The surface that the binder covered on this target, a DUF4878 domain-containing protein from Nocardioidaceae, combined glutamate-rich helices with a short strand and its neighboring loops. The binder was a 125-residue nanobody, and both chains are numbered sequentially here, without an antibody scheme. All structures and binding outcomes were computed, and none was measured.

Target sequence: MRWWFTTLALLLPMILTGCASGQEDAVRDRVASFHDAIKGQDWAGACALLAPETRTELEAAAKKPCSEALPEEQLPEPGALDRVDVFGTMAEVRFQGETLFLTRFADDWLLHAAGCTPQPPKPYDCALHGG

Starting nanobody: EVQLVESGGGLVQPGGSLTLSCAASGFTVSDYIMAWYRQAPGKKRELVAGIRRAGETRYMDSVKGRFTISRDNAKNSVYLQMNSLRAEDTAVYYCATNLNPGFASRLSEAYMDLWGQGTLVTVSS

The two are predicted to dock like this:
Amino acid sequence: MRWWFTTLALLLPMILTGCASGQEDAVRDRVASFHDAIKGQDWAGACALLAPETRTELEAAAKKPCSEALPEEQLPEPGALDRVDVFGTMAEVRFQGETLFLTRFADDWLLHAAGCTPQPPKPYDCALHGG
Amino acid sequence: EVQLVESGGGLVQPGGSLTLSCAASGFTVSDYIMAWYRQAPGKKRELVAGIRRAGETRYMDSVKGRFTISRDNAKNSVYLQMNSLRAEDTAVYYCATNLNPGFASRLSEAYMDLWGQGTLVTVSS
């Protein structure tokens, strides 16, 4: 009976921090990968990070493959990261010079809209948008 | 009748300045993306500067710090202020927009469905 007092220190609170931090980190990393691909002129890599509807809309509008169309859009320089907000399978990432919107597909975060600027009361003005 | 009419082109010496104007009729310029393109002899037409509906501006690298796009909603016009002009800036300059936008606001040439007639800028000694 004297050896049971040492096993009790473990009721812990790892539950609350991991899930929220994990999704925000995943969204942040995906946006960083997208911006790095643009900066490095890896157009195929950037296109792979677009949501299907966003890629399809760009290709239809430009009448050419995404890797040829995307360089022509000259997306804005984002500037400093301000905030990341996750709402279930949707996310908003706000930089000083750009807002981006993401949707999660089967555990992968993809860009629904990019190069967005607010214009209230109107919807965001975006360079890329999947509809 | 919707149209874009460019003006202000001319002959200027290297290092000089010029202001191009684009007067729009039949639509409100602040509701649409507006852009300046140029085409030099024997070259493809290229984006010079654009202003998106929310007012965000974009420039080609070779003109950054020398050219400024602006919009005057009261005059329903867009301007291109060109400073420190160089011989390689010699081109016909076009104003353009897309009157049938979808969800996205794009600066690519293939997106544009309304063009002005162009105005010639010649930079020569």
């Amino acid at each position: 009976m004297r050896w049971w007092f040492t096993t009790l220190a473990l009721l812990l609170p790892m539950i609350l921090t991991g899930c929220a931090s994990g999704q925000e980190d995943a969204v942040r990393d995906r946006v960083a990968s997208f911006h790095d691909a643009i900066k490095g002129q890896d157009w195929a890599g950037a296109c792979a990070l677009l949501a299907p509807e966003t890629r399809t809309e760009l290709e239809a509008a430009a009448k050419k493959p995404c890797s040829e169309a995307l360089p022509e859009e000259q997306l804005p320089e984002p500037g400093a990261l301000d905030r990341v907000d996750v709402f279930g399978t949707m996310a908003e990432v706000r930089f000083q010079g750009e807002t981006l919107f993401l949707t999660r597909f089967a555990d992968d975060w993809l860009l629904h809209a990019a190069g967005c600027t607010p214009q209230p009361p109107k919807p965001y003005d975006c360079a890329l948008h999947g509809g | 009748e919707v149209q874009l009419v460019e003006s202000g082109g001319g002959l200027v010496q290297p290092g000089g300045s010029l202001t191009l104007s684009c007067a729009a009729s039949g639509f409100t310029v602040s509701d649409y993306i507006m852009a300046w393109y140029r085409q030099a002899p024997g070259k493809k037409r290229e984006l010079v500067a654009g202003i998106r509906r929310a007012g965000e501006t974009r420039y080609m690298d070779s003109v950054k710090g020398r050219f400024t796009i602006s919009r005057d909603n009261a005059k329903n016009s867009v301007y291109l202020q060109m400073n420190s002009l160089r011989a390689e800036d010699t081109a016909v300059y076009y104003c353009a927009t897309n009157l049938n936008p979808g969800f996205a606001s794009r600066l690519s040439e293939a997106y544009m469905d309304l063009w002005g007639q162009g105005t010639l800028v010649t930079v020569s000694s």

In the starting model, the binder's CDR2 residues R53 and A54 and CDR3 residue S105 gathered around target D125. Binder R52, R106 and S108 engaged target E73, while D31 in CDR1 formed a salt bridge with target K122. Each round made several swaps in the binder.

In round 1, the predicted effect of E56V/R58A on binding was favorable, and both CDR2 swaps were carried forward. E56 had only grazed target P76 and T117, whereas valine packed against T117. A58 gave up the arginine's hydrogen bonds to the backbone of target Q74 and L75 but still touched Q74. Binder L107 and S108 gained backbone hydrogen bonds to target E73, suggesting that the smaller, uncharged side chains let the nanobody settle closer.

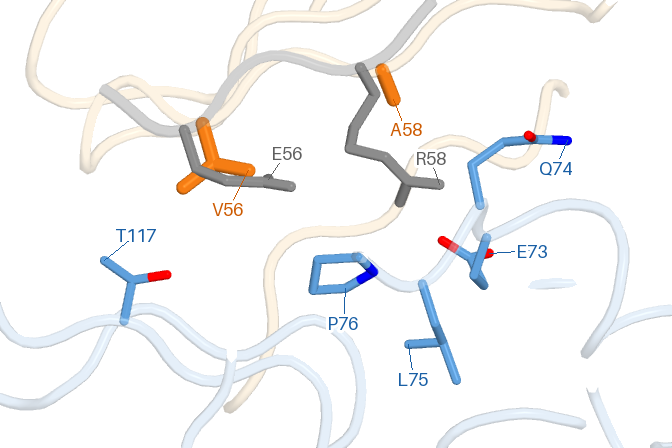
E56V and R58A near target E73, Q74, L75, P76 and T117, with old side chains gray, new ones orange and target residues blue. Dashes in these pictures mark polar contacts in a single prediction; the text counts only contacts that most of the models share.

In round 2, predicted affinity for the R53T/A54F/S108K variant went down sharply, and it was discarded. It could not be placed reliably on the target, so only the old contacts offered clues. Threonine could not reproduce R53's salt bridge to target D125, and phenylalanine may have crowded the loop where A54 met target T117, Q119 and D125.

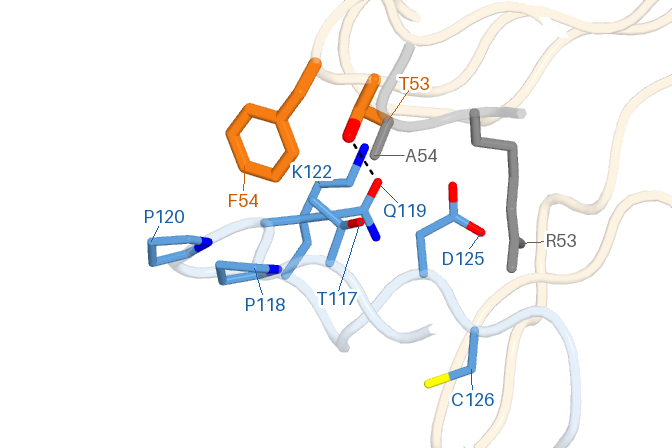
A54F and R53T near target T117, Q119, K122 and D125.

Round 3's A54V/S108K likely disfavored complex formation strongly, again leaving no dependable model. Even valine may have been too bulky for the target loop. Alternatively, lysine may have been too long to replace S108's side-chain hydrogen bond to target E73, despite its complementary charge.

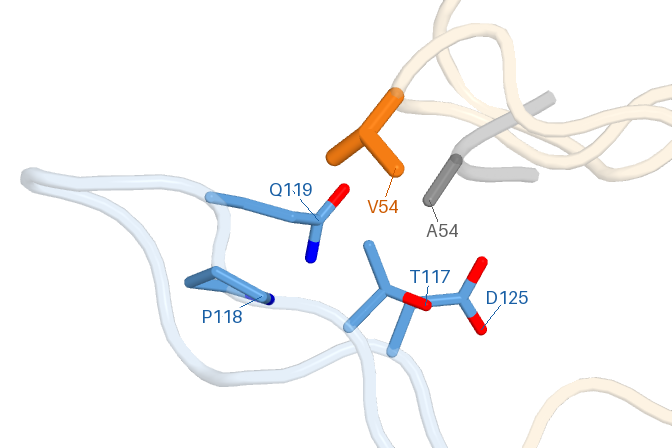
A54V beside target T117, P118, Q119 and D125.

After A104Q/S105W/Y111V in round 4, computed affinity was much lower and the binding position uncertain. A104 had rested on target A127, L128 and H129, while S105 had hydrogen-bonded to target D125 and paired backbones with C126. Larger side chains plausibly pushed CDR3 off this strand. Y111 had only brushed target A61.

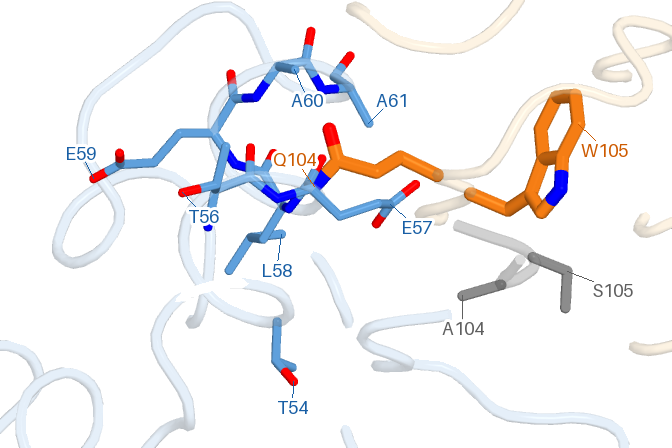
S105W and A104Q, overlaid on the earlier design's pose, with target E57, L58 and A61.

In terms of predicted binding, round 5's A54S/P101G/S108A was a step backward from the best design so far. S54 added a hydrogen bond to target D125, but binder R53 stopped packing there. A108 gained contact with target A62 and lost the serine hydroxyl's bond to E73, while position 101 made no lasting contact either way. Binder A104 and L107 also lost some packing, and the losses apparently outweighed the gains.

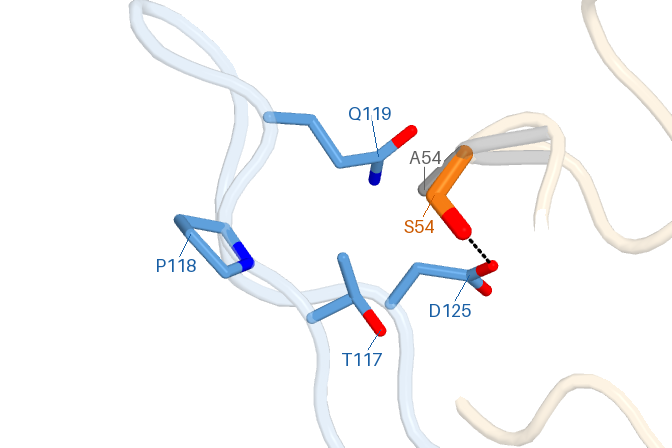
A54S beside target T117, P118, Q119 and D125.

Once R52E/S105N/L107Y was introduced in round 6, the nanobody became a far weaker predicted binder, with no trustworthy placement. R52 had donated a hydrogen bond to the backbone of target E73, which glutamate could not do, and the new negative charge may have been repelled. The other swaps risked S105's bond to target D125 and L107's fit against target E73 and Q74.

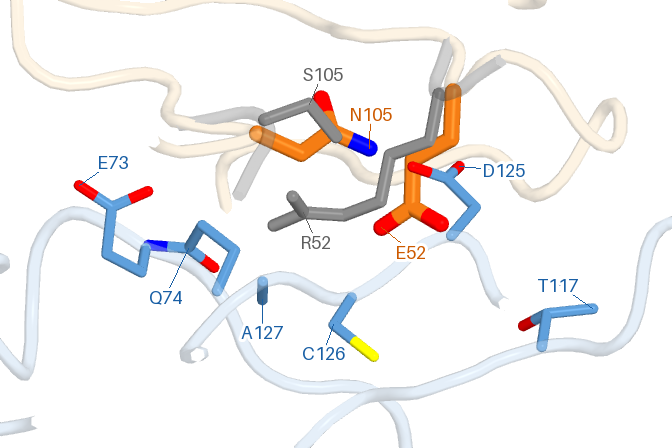
S105N and R52E, overlaid on the earlier pose, with target E73, D125 and C126.

In round 7, the modelled effect of D31W/F103N/S105W was severely detrimental, and the interface was unresolved. The swaps removed the charge that paired with target K122, the ring that lay against target E57, H129 and G131, and the small hydroxyl at target D125. Any of these could have contributed.

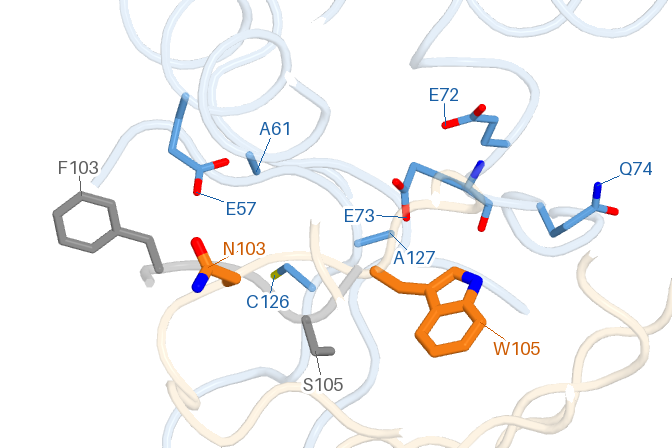
S105W and F103N, overlaid on the earlier pose, with target E57, E73 and C126.

In round 8, predicted affinity for V56L/Y111I went down. Leucine touched target P76 instead of T117, and I111 packed against target A61. Binder R52 gained a salt bridge to target E73, S108 shifted from target E72 to A62, and L107 lost target Q74. This mixed exchange did not clearly explain the decline.

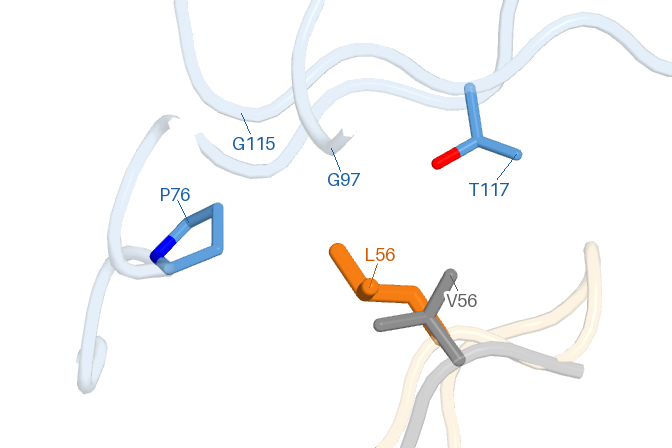
V56L among target P76, G97, G115 and T117.

Round 9's D31Y/A104Q was predicted to disfavor complex formation heavily, and no credible arrangement emerged. Tyrosine could not preserve the salt bridge to target K122, and glutamine may have been too long and polar for alanine's place on the target strand.

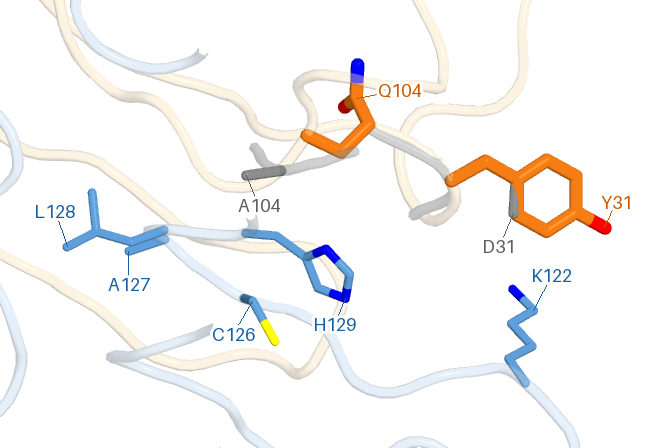
A104Q and D31Y, overlaid on the earlier pose, with target K122, A127, L128 and H129.

After L107K/S108I in round 10, expected affinity was far lower, and the new contacts could not be established. Both original residues had hydrogen-bonded to target E73 through their backbones, and S108 also through its hydroxyl. Isoleucine replaced that hydroxyl with branched, nonpolar bulk, probably a poor match for the acidic helix.

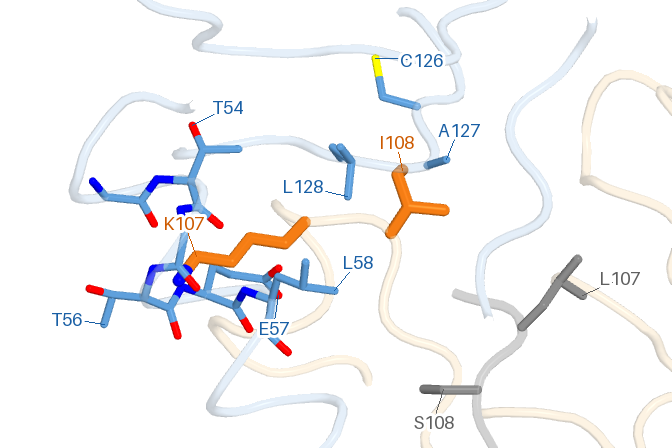
S108I and L107K, overlaid on the earlier pose, with target E57, L58 and L128.

For predicted binding, round 11's A58K/S108L was a long step backward, with no reliable complex to inspect. Lysine put a long, charged chain back beside target Q74, while leucine could not supply serine's side-chain bond to target E73. The round 1 variant remained the best design so far.

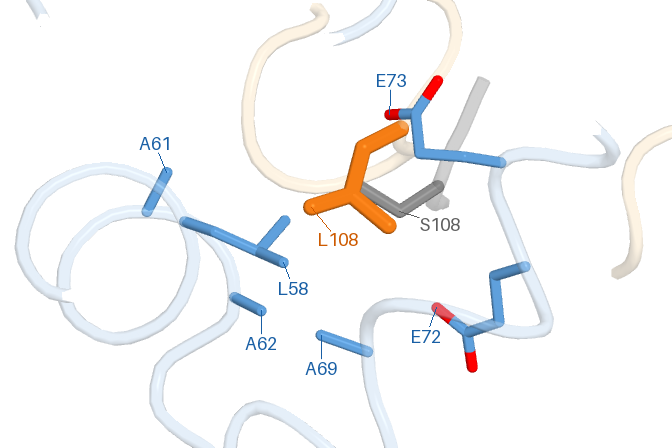
S108L near target A62, A69, E72 and E73.

With F103R/A104P/R106Y in round 12, the nanobody became a tighter predicted binder, and all three swaps were carried forward. Y106 surrendered the arginine's salt bridge to target E57 and hydrogen bond to the A127 backbone, but packed across target E57, L58, A61 and E73. A broad ring may have suited these nonpolar side chains and glutamate stems. P104 kept contact with target L128 and H129 and perhaps stiffened CDR3, whereas R103 retained none of the phenylalanine's contacts. Binder S108 traded packing on target E72 for a hydrogen bond to it and reached A62; binder A110 gained target K63, and L107 lost target Q74. No single swap could be credited.

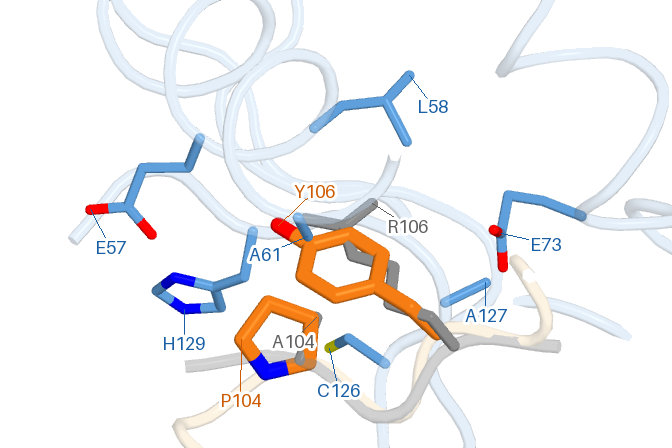
R106Y and A104P with target E57, L58, A61, E73 and H129.

In round 13, the computed effect of R53H/S108Y on this updated design was strongly detrimental, leaving its placement in doubt. Histidine, shorter and mostly neutral, was unlikely to maintain the salt bridge to target D125. Tyrosine probably did not fit where S108 now bonded to both target E72 and E73.

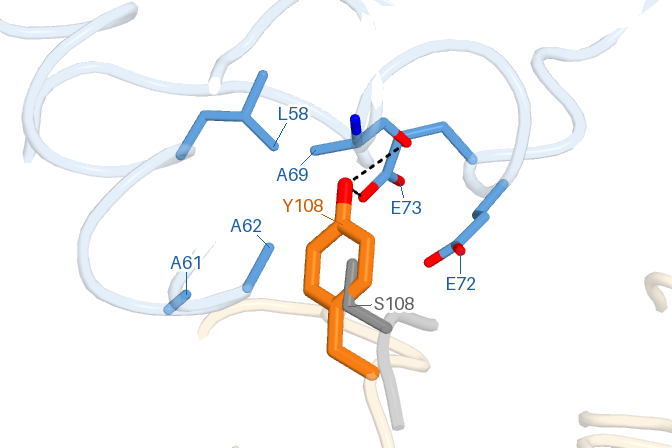
S108Y near target A62, A69, E72 and E73.

In round 14, predicted affinity for D31Q/S105V fell steeply, and the model settled on no convincing interface. Although modest in size, these swaps removed the charge facing target K122 and the hydroxyl bonded to target D125, suggesting that polar chemistry mattered as well as space.

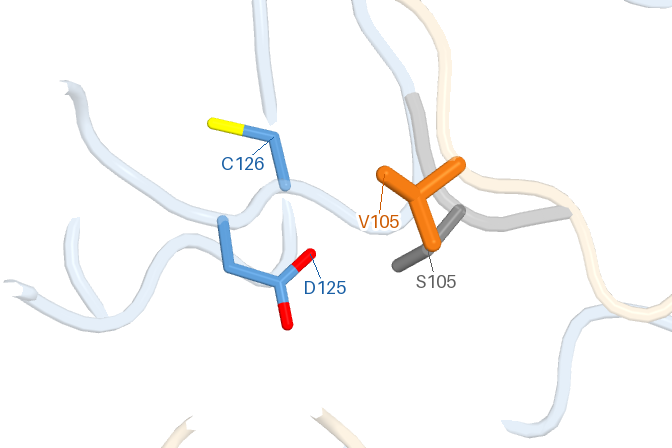
S105V beside target D125 and C126.

Round 15's R53S/R103I/S108D likely hindered complex formation greatly, and its geometry was uncertain. Serine could not form the salt bridge to target D125, and aspartate would have brought negative charge up against target E72 and E73. R103 had no stable contact to lose.

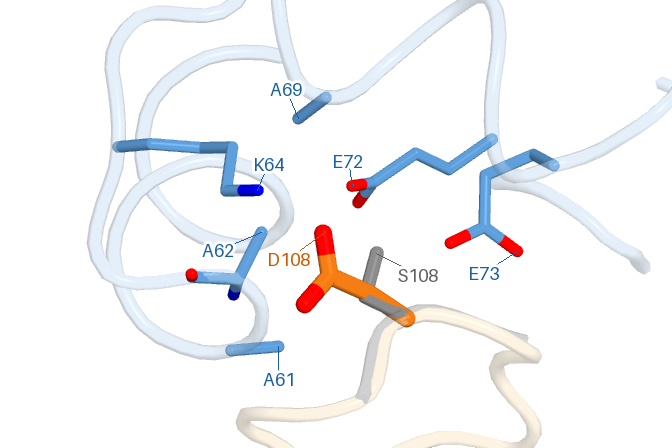
S108D, overlaid on the earlier pose, with target A62, E72 and E73.

After S105Y/Y106W/A110L in round 16, modelled affinity was much lower, with no well-defined binding position. All three swaps enlarged residues that already touched the target, including A110 against target A62 and K63, so crowding was a reasonable explanation.

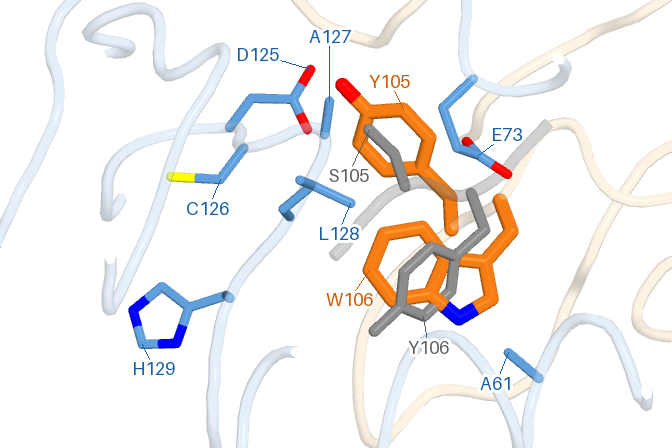
Y106W and S105Y, overlaid on the earlier pose, with target A61, E73, D125 and C126.

In predicted binding, round 17's R53K/A54N fell far behind the best design so far. Lysine kept the salt bridge to target D125, but both positions lost their backbone hydrogen bonds to it. N54 bonded to target T117 and no longer packed on Q119 or D125. Binder D31 also lost target K122, and V56 lost target T117. Preserving the charge was apparently insufficient without CDR2's close backbone fit.

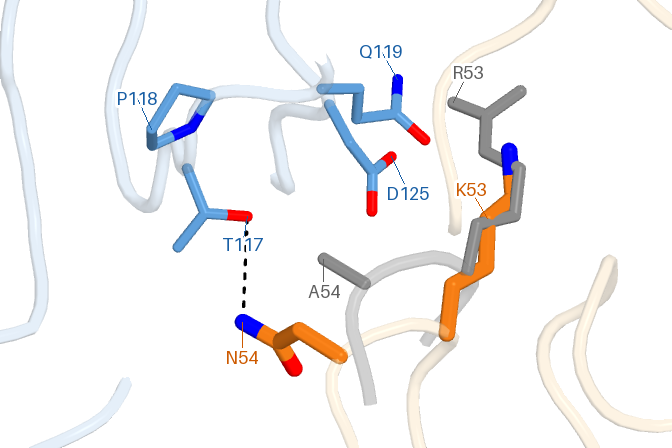
A54N and R53K beside target T117, P118, Q119 and D125.

Once V56T/R103A/Y106F was introduced in round 18, the nanobody became a much weaker predicted binder that could not be positioned with certainty. Threonine added polarity against target T117, and phenylalanine removed the tyrosine hydroxyl. The old contacts did not explain so large a drop, since Y106 had shown no hydrogen bond to the target and R103 no persistent contact.

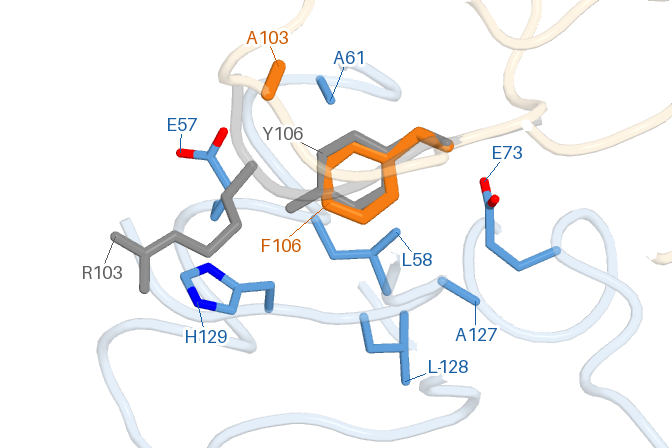
Y106F and R103A with target E57, L58, A61, E73 and H129.

The best design overall came from round 12 and carried E56V/R58A/F103R/A104P/R106Y. It was predicted to bind far better than the start, with a confidently modelled interface.

Final nanobody: EVQLVESGGGLVQPGGSLTLSCAASGFTVSDYIMAWYRQAPGKKRELVAGIRRAGVTAYMDSVKGRFTISRDNAKNSVYLQMNSLRAEDTAVYYCATNLNPGRPSYLSEAYMDLWGQGTLVTVSS

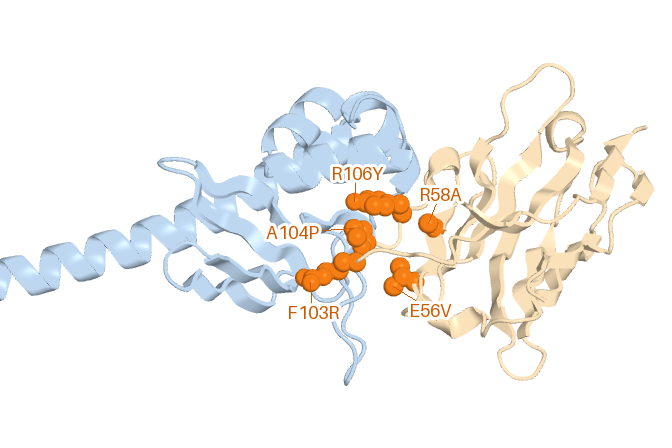
The whole final complex, with the target pale blue, the binder pale orange and side chains that differ from the start as orange spheres.

The predictions favored a binder anchored at two acidic target residues, D125 and E73, though every preference was inferred from swaps made in groups. Around target D125, they favored binder R53 for its salt bridge, a small A54 that let the backbone approach, and S105 for its hydroxyl and backbone pairing with target C126. An acidic binder D31 complemented target K122 nearby. Around target E73, they favored binder R52, L107 and S108, with the serine also bonding to target E72.

Beside these anchors, the favored design used compact nonpolar side chains at binder positions 56, 58 and 110, proline at 104 on the target strand, and tyrosines at 106 and 111 against the helical surface. The predictions argued against enlarging binder positions 54, 105 or 108, removing either serine hydroxyl, placing glutamine at 104, or giving up the charges at 31, 52 and 53. Even conservative swaps such as R53K, V56L and Y106F appeared only in variants with weaker predicted binding.